Scientist: The target is a helix-turn-helix transcriptional regulator from Cyanobacteriota.

Target sequence: MEMIEKINYENRAKIFTALSDPTRLRLVDLLLSTDEISCSEIAEQLDISLSLSCHHLKVLTEAGLAKNYKKGQTRYYSLDRTILNSTLESLNSLIR

Starting minibinder sequence: YSYYYYYIKDVYGDDVDEEVVEEAAKELDEEDIPLDASEEQLQRRARRIVRRVRRRQRRRRNQ

All structures and outcomes discussed here are computed predictions, plausible but untested by experiment.

For the first step, suppose Y7Q, D10Y and I33P were present in the binder. Would it become a poorer binder of the target?

Colleague: Yes, it is predicted to be far poorer, so the starting design remains our reference. Originally, binder Y7 rests against target L50 and S51, D10 against target L50, and I33 against target H55. The variant cannot be placed reliably on the target, so its contacts are unknown, and no single change can be blamed.

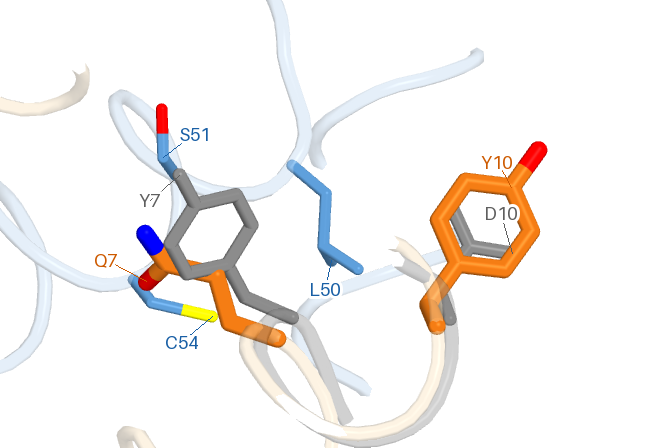
Binder changes Y7Q and D10Y, with old side chains in gray, new ones in orange, and target L50, S51 and C54 in blue. Only one of the repeated predictions is pictured each time, with dashes for its possible hydrogen bonds; only those that persist from model to model count as bonds in the text.

Scientist: Do Y1E and P34D disrupt the binder's association with the target?

Colleague: No, predicted association is about the same, and the reference stays. Binder Y1 lies against target K70 and makes a backbone hydrogen bond to target R75, whereas E1 forms salt bridges with both. Binder D34 keeps proline's backbone hydrogen bond to target H55, which may explain why that swap is tolerated.

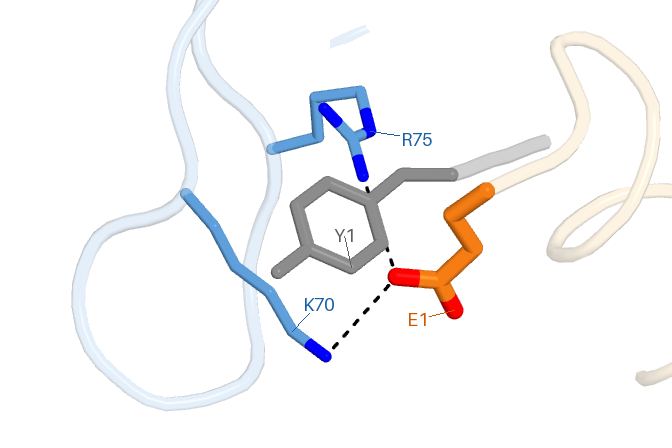
Binder change Y1E beside target K70 and R75.

Scientist: I'm curious whether Y3Q, D10L and A37Y leave the target bound more firmly than the reference does.

Colleague: No, far less firmly in the predictions, with no dependable bound arrangement. Binder Y3 normally nestles against target K58, T61 and Y77, D10 meets target L50, and A37 just grazes target L52 and H55. Losing the ring at 3 or adding bulk at 37 could each hurt.

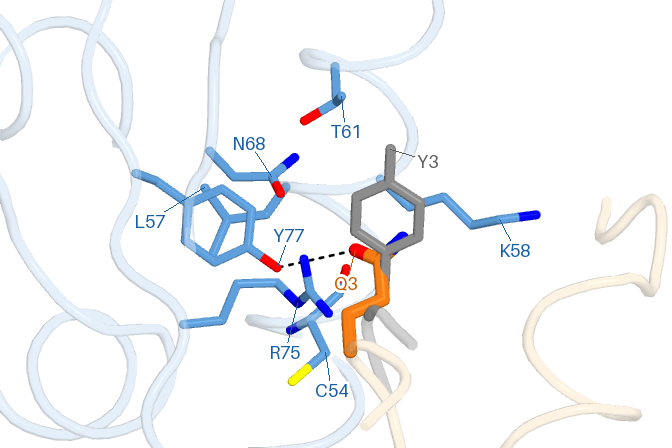
Binder change Y3Q among target residues including K58, T61 and Y77.

Scientist: Suppose A37I, E39D and L42R were present. Would this be a poorer binder?

Colleague: Yes, a much poorer one is expected, and its position on the target is uncertain. In the reference, binder E39 touches target S49 and L52, while binder L42 covers target S51, L52 and H55. Arginine may be hard to bury there, though the other changes could also contribute.

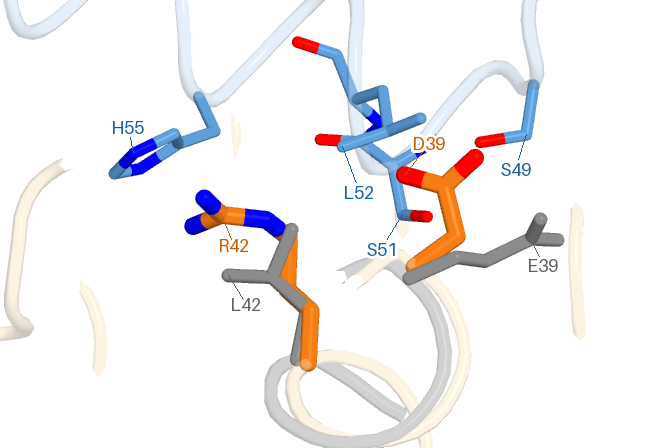
Binder changes E39D and L42R, laid onto the reference pose, with target S49, S51, L52 and H55.

Scientist: Does combining Y1G with D29G disrupt association?

Colleague: Yes, modelled association is severely disrupted, and no convincing complex emerges. Binder Y1 and D29 bond through their backbones to target R75 and K58, respectively, which glycine could in principle also do. Glycine's flexibility at 29 may instead unsettle the binder's second helix, but this step cannot separate the changes.

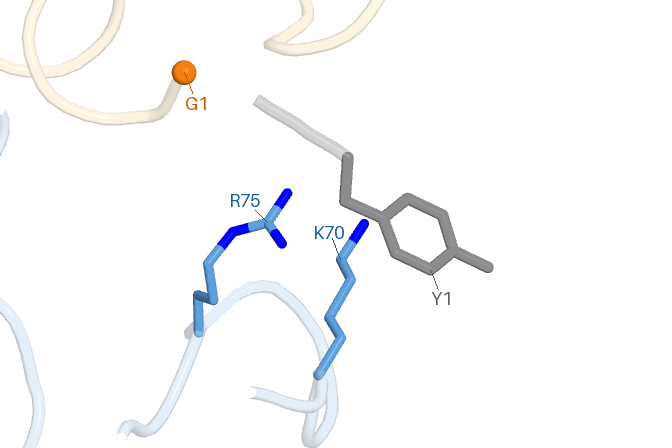
Binder change Y1G, laid onto the reference pose, near target K70 and R75.

Scientist: Would A37L alone leave the target bound more firmly?

Colleague: No, far less firmly by prediction. Binder A37 sits in a loop that skims target L52 and H55, and with leucine the binder has no reliable placement. I infer that there is little room here, which also fits the poor results of the variants carrying tyrosine or isoleucine at 37.

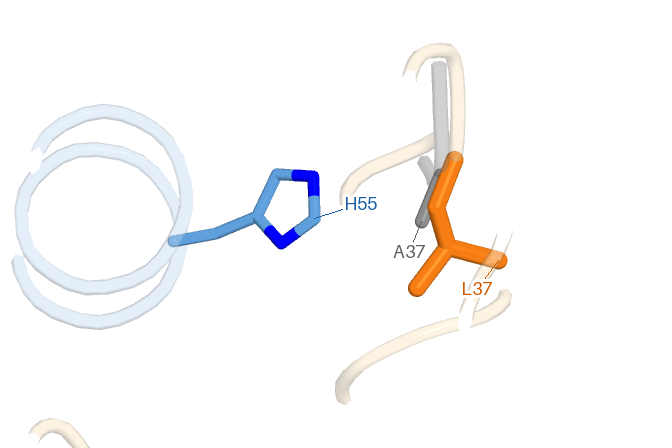
Binder change A37L next to target H55.

Scientist: Suppose Y6E were present. Would the binder become poorer?

Colleague: No, it is predicted to be far better, and it becomes the reference. In the binder's first helix, Y6 leans on target T74, while E6 lightly brushes target C39, S40, L50, T74 and R75. A smaller, acidic side chain may suit the surroundings of R75, although such faint contacts do not fully explain so large a gain.

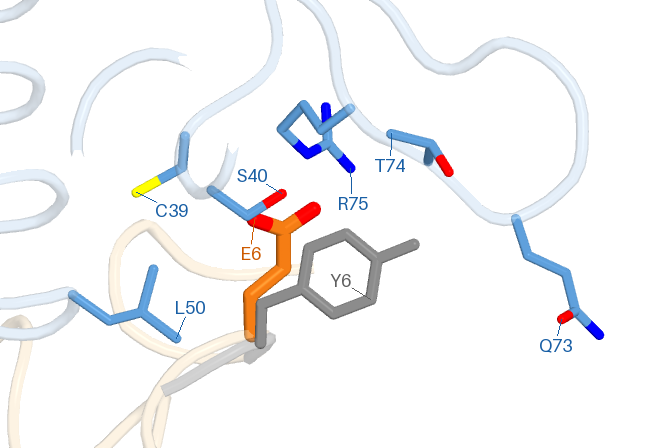
Binder change Y6E with target C39, S40, L50, Q73, T74 and R75.

Scientist: Do Y7F and D10Q disrupt this new reference's association with the target?

Colleague: No, predicted association is promoted, and both carry forward. Binder F7 keeps tyrosine's contact with target L50 and S51, suggesting that the hydroxyl is dispensable. Binder Q10 still meets target L50, now without a charge beside that nonpolar side chain. Either could help, and the gain comes despite binder D29 losing its backbone hydrogen bond to target K58.

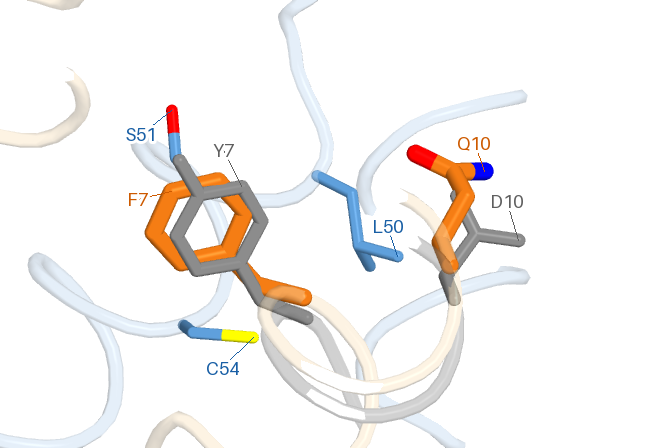
Binder changes Y7F and D10Q beside target L50, S51 and C54.

Scientist: I'd appreciate your insight on whether Y1G, S2G and E39D leave the target bound more firmly.

Colleague: Yes, more firmly as modelled, making this the reference. Binder Y1, which by now rests on target R75 and hydrogen bonds to target Y77, gives way to a glycine whose backbone bonds to R75. Binder G2 grazes R75 too, where serine had no steady contact. Binder D39 stays against target L52 and adds hydrogen bonds to target S49 and S51, perhaps because the shorter acid aligns better. The credit cannot be divided, but Y1G and E39D both appear in earlier losing variants, so their partners there look more suspect.

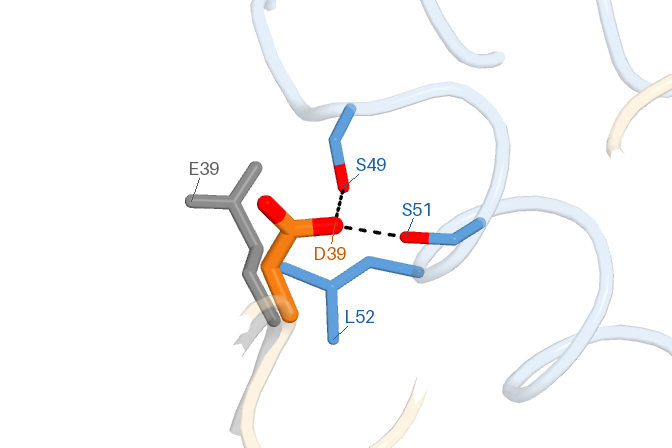
Binder change E39D with target S49, S51 and L52.

Scientist: Suppose Y4A and L42A were present. Would binding be poorer?

Colleague: Yes, computed binding is far poorer, with no trustworthy pose. Binder Y4 lies across target C54, H55 and K58 and hydrogen bonds to H55, while binder L42 meets target S51, L52 and H55. Alanines probably leave much of that target helix uncovered.

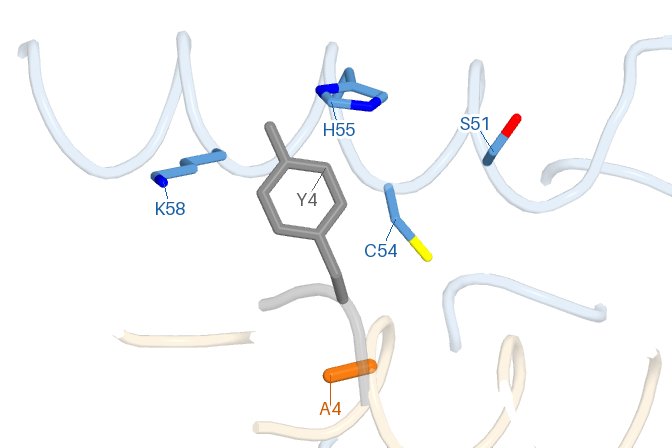
Binder change Y4A facing target S51, C54, H55 and K58.

Scientist: Do E6T, I33A and A37R disrupt association?

Colleague: Yes, the predicted disruption is large, and the variant's contacts cannot be read. In the reference, binder E6 now sits against target C39 and hydrogen bonds to the backbone of target R75, and binder I33 rests on target H55. Shorter side chains may not reach, and arginine again puts bulk at 37.

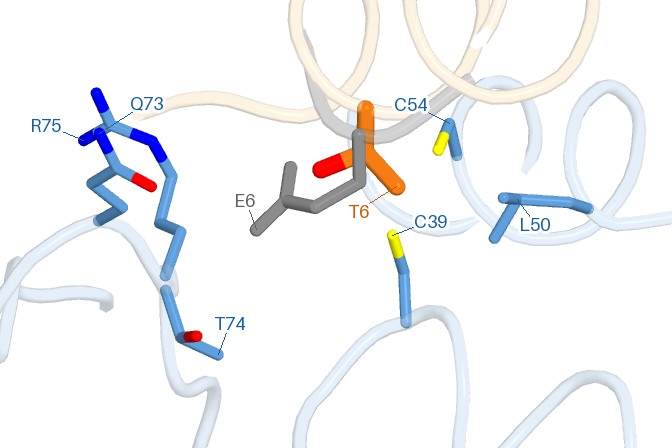
Binder change E6T, laid onto the reference pose, with target residues including C39, T74 and R75.

Scientist: I wonder whether Y5T and I33H leave the target bound more firmly.

Colleague: No, about as firmly in the predictions, so neither is kept. Binder Y5 only skims target Q73, and T5 has no lasting contact. Binder H33 takes over isoleucine's place against target H55. Elsewhere, binder E6 gains a hydrogen bond to the backbone of target S40 and binder A37 settles against H55, with no net benefit.

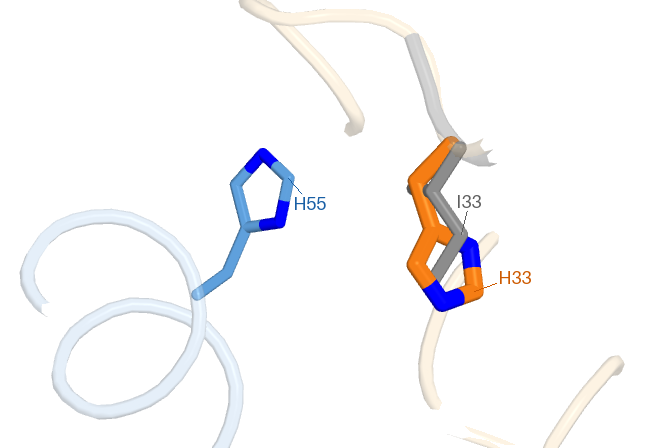
Binder change I33H beside target H55.

Scientist: Suppose the binder carried Y3W and Y4E. Would it become poorer?

Colleague: Yes, far poorer by prediction, and no clear binding mode remains. These binder tyrosines together cover target C54, H55, K58, T61 and Y77. Tryptophan may be too large at 3, or glutamate may be a poor substitute for the ring at 4, even with a target lysine nearby.

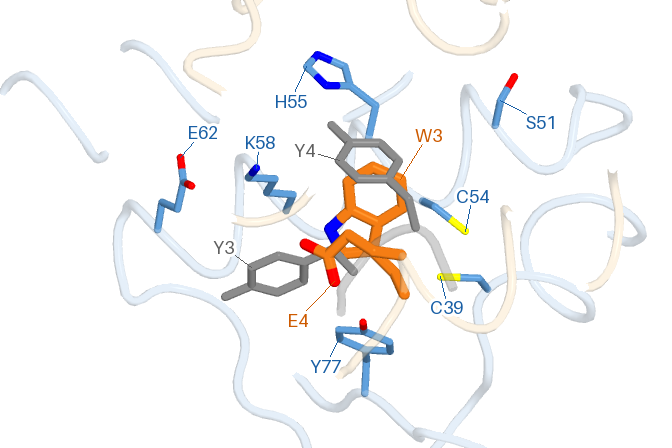
Binder changes Y3W and Y4E among target residues including C54, H55, K58 and Y77.

Scientist: Do G1S, Y3G and E6L disrupt association?

Colleague: Yes, modelled association is much weaker. Binder S1 keeps the backbone hydrogen bond to target R75, but G3 only grazes target C54 and Y77, giving up tyrosine's broad contact. Binder L6 lies against target L50 and loses glutamate's hold on target C39 and R75. Binder D29 regains its backbone bond to target K58, which does not compensate.

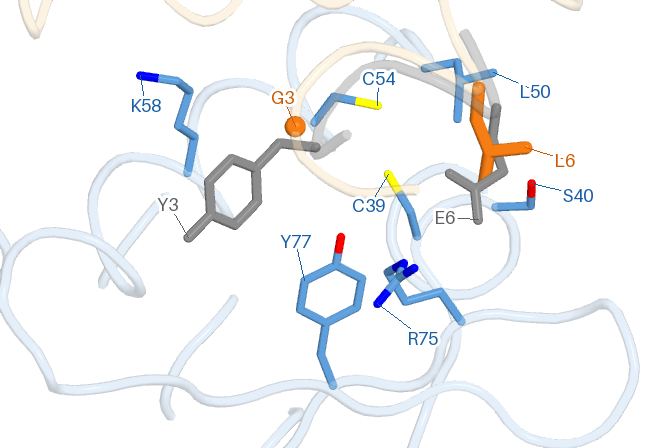
Binder changes Y3G and E6L with target residues including C39, L50, K58, R75 and Y77.

Scientist: Would G1D, E6R and I33G leave the target bound more firmly than the reference does?

Colleague: No, it is expected to be bound far less firmly, and the pose is unresolved. Arginine reverses the charge where binder E6 approaches target R75, and glycine removes the binder I33 side chain from target H55. Repulsion and lost packing are both plausible, and G1D may also matter.

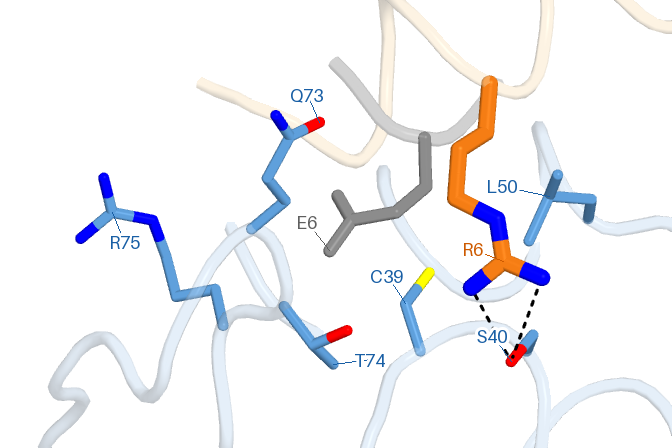
Binder change E6R near target residues including C39, S40 and R75.

Scientist: Suppose Y4F were the only change. Would this be a poorer binder?

Colleague: No, it is predicted to be about as good, and the reference keeps Y4. Binder F4 still covers target C54, H55 and K58 but loses the hydrogen bond to H55, while binder E6 gains one to the backbone of target S40. The ring seems to matter more than its hydroxyl.

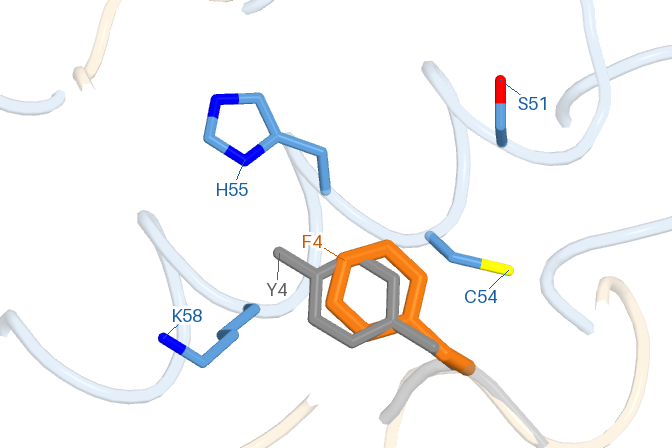
Binder change Y4F against target S51, C54, H55 and K58.

Scientist: Does E6Y disrupt association?

Colleague: Yes, predicted association is weaker, so E6 stays. The restored tyrosine merely brushes target L50, losing glutamate's contact with target C39 and its hydrogen bond to the backbone of target R75. This supports a preference for glutamate here, consistent with the losing combinations that carry threonine, leucine or arginine.

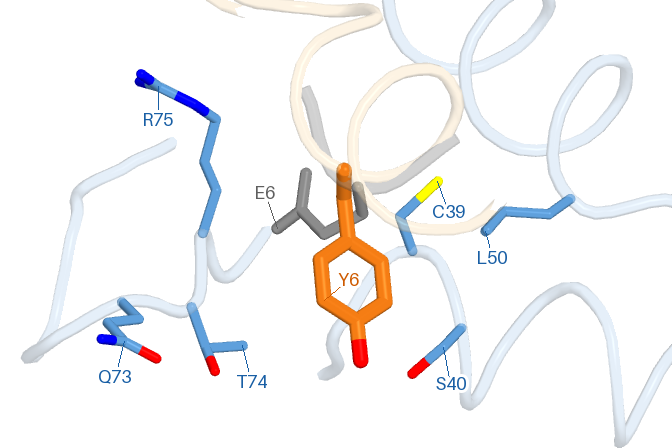
Binder change E6Y with target residues including C39, L50 and R75.

Scientist: I'm curious whether Y3I and Y4L leave the target bound more firmly.

Colleague: No, far less firmly as computed. Binder I3 keeps tyrosine's partners and adds target C54. Binder L4 still meets target C54 and K58 but loses H55, and binder F7 comes away from target L50. New packing and a backbone hydrogen bond from binder D29 to target K58 do not make up for it. Hydrophobicity alone seems insufficient for this pair of positions.

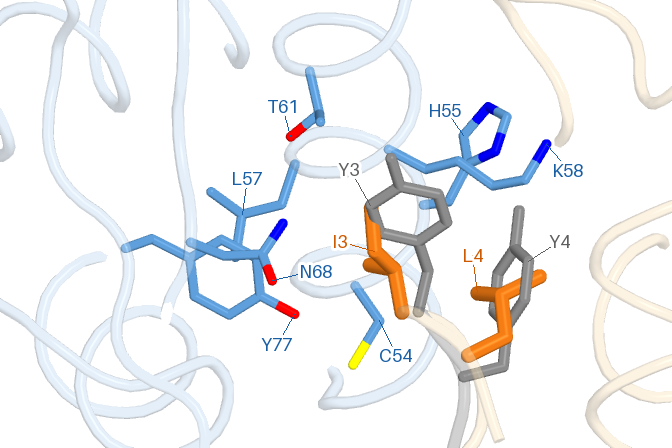
Binder changes Y3I and Y4L among target residues including C54, H55, K58, T61 and Y77.

Scientist: Which design ranks best overall?

Colleague: The reference from step nine, carrying Y1G, S2G, Y6E, Y7F, D10Q and E39D. It is predicted to bind far better than the starting design, with a confidently modelled interface.

Its sequence: GGYYYEFIKQVYGDDVDEEVVEEAAKELDEEDIPLDASDEQLQRRARRIVRRVRRRQRRRRNQ

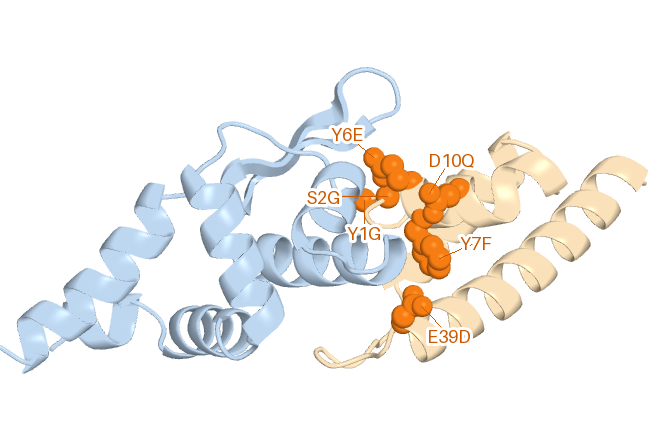
The whole final complex, with the target pale blue, the binder pale orange and side chains that differ from the start as orange spheres.

Scientist: So what does this target want from a binder?

Colleague: The predictions favor broad coverage of the target helix running from L50 through H55 to T61. That means tyrosine at binder position 3, against target K58, T61 and Y77, and tyrosine or phenylalanine at 4, reaching target H55. Glutamate at 6, by target C39 and the R75 backbone, is the best-supported single preference.

Binder F7 and Q10 beside target L50 are favored as a pair. Binder D39, bonding to target S49 and S51, is favored together with glycines at 1 and 2. Around target H55, the best design keeps binder L42 and I33, though histidine is tolerated at 33. Binder P34 and L35 add backbone hydrogen bonds to H55, and L35 also engages target R24 and V59, but it is never varied.

The predictions argue against bulk at binder position 37, replacing glutamate at 6, and stripping the rings from 3 and 4. They also disfavor glycine at 29, proline or very small residues at 33, and alanine or arginine at 42, though that evidence comes only from combined changes.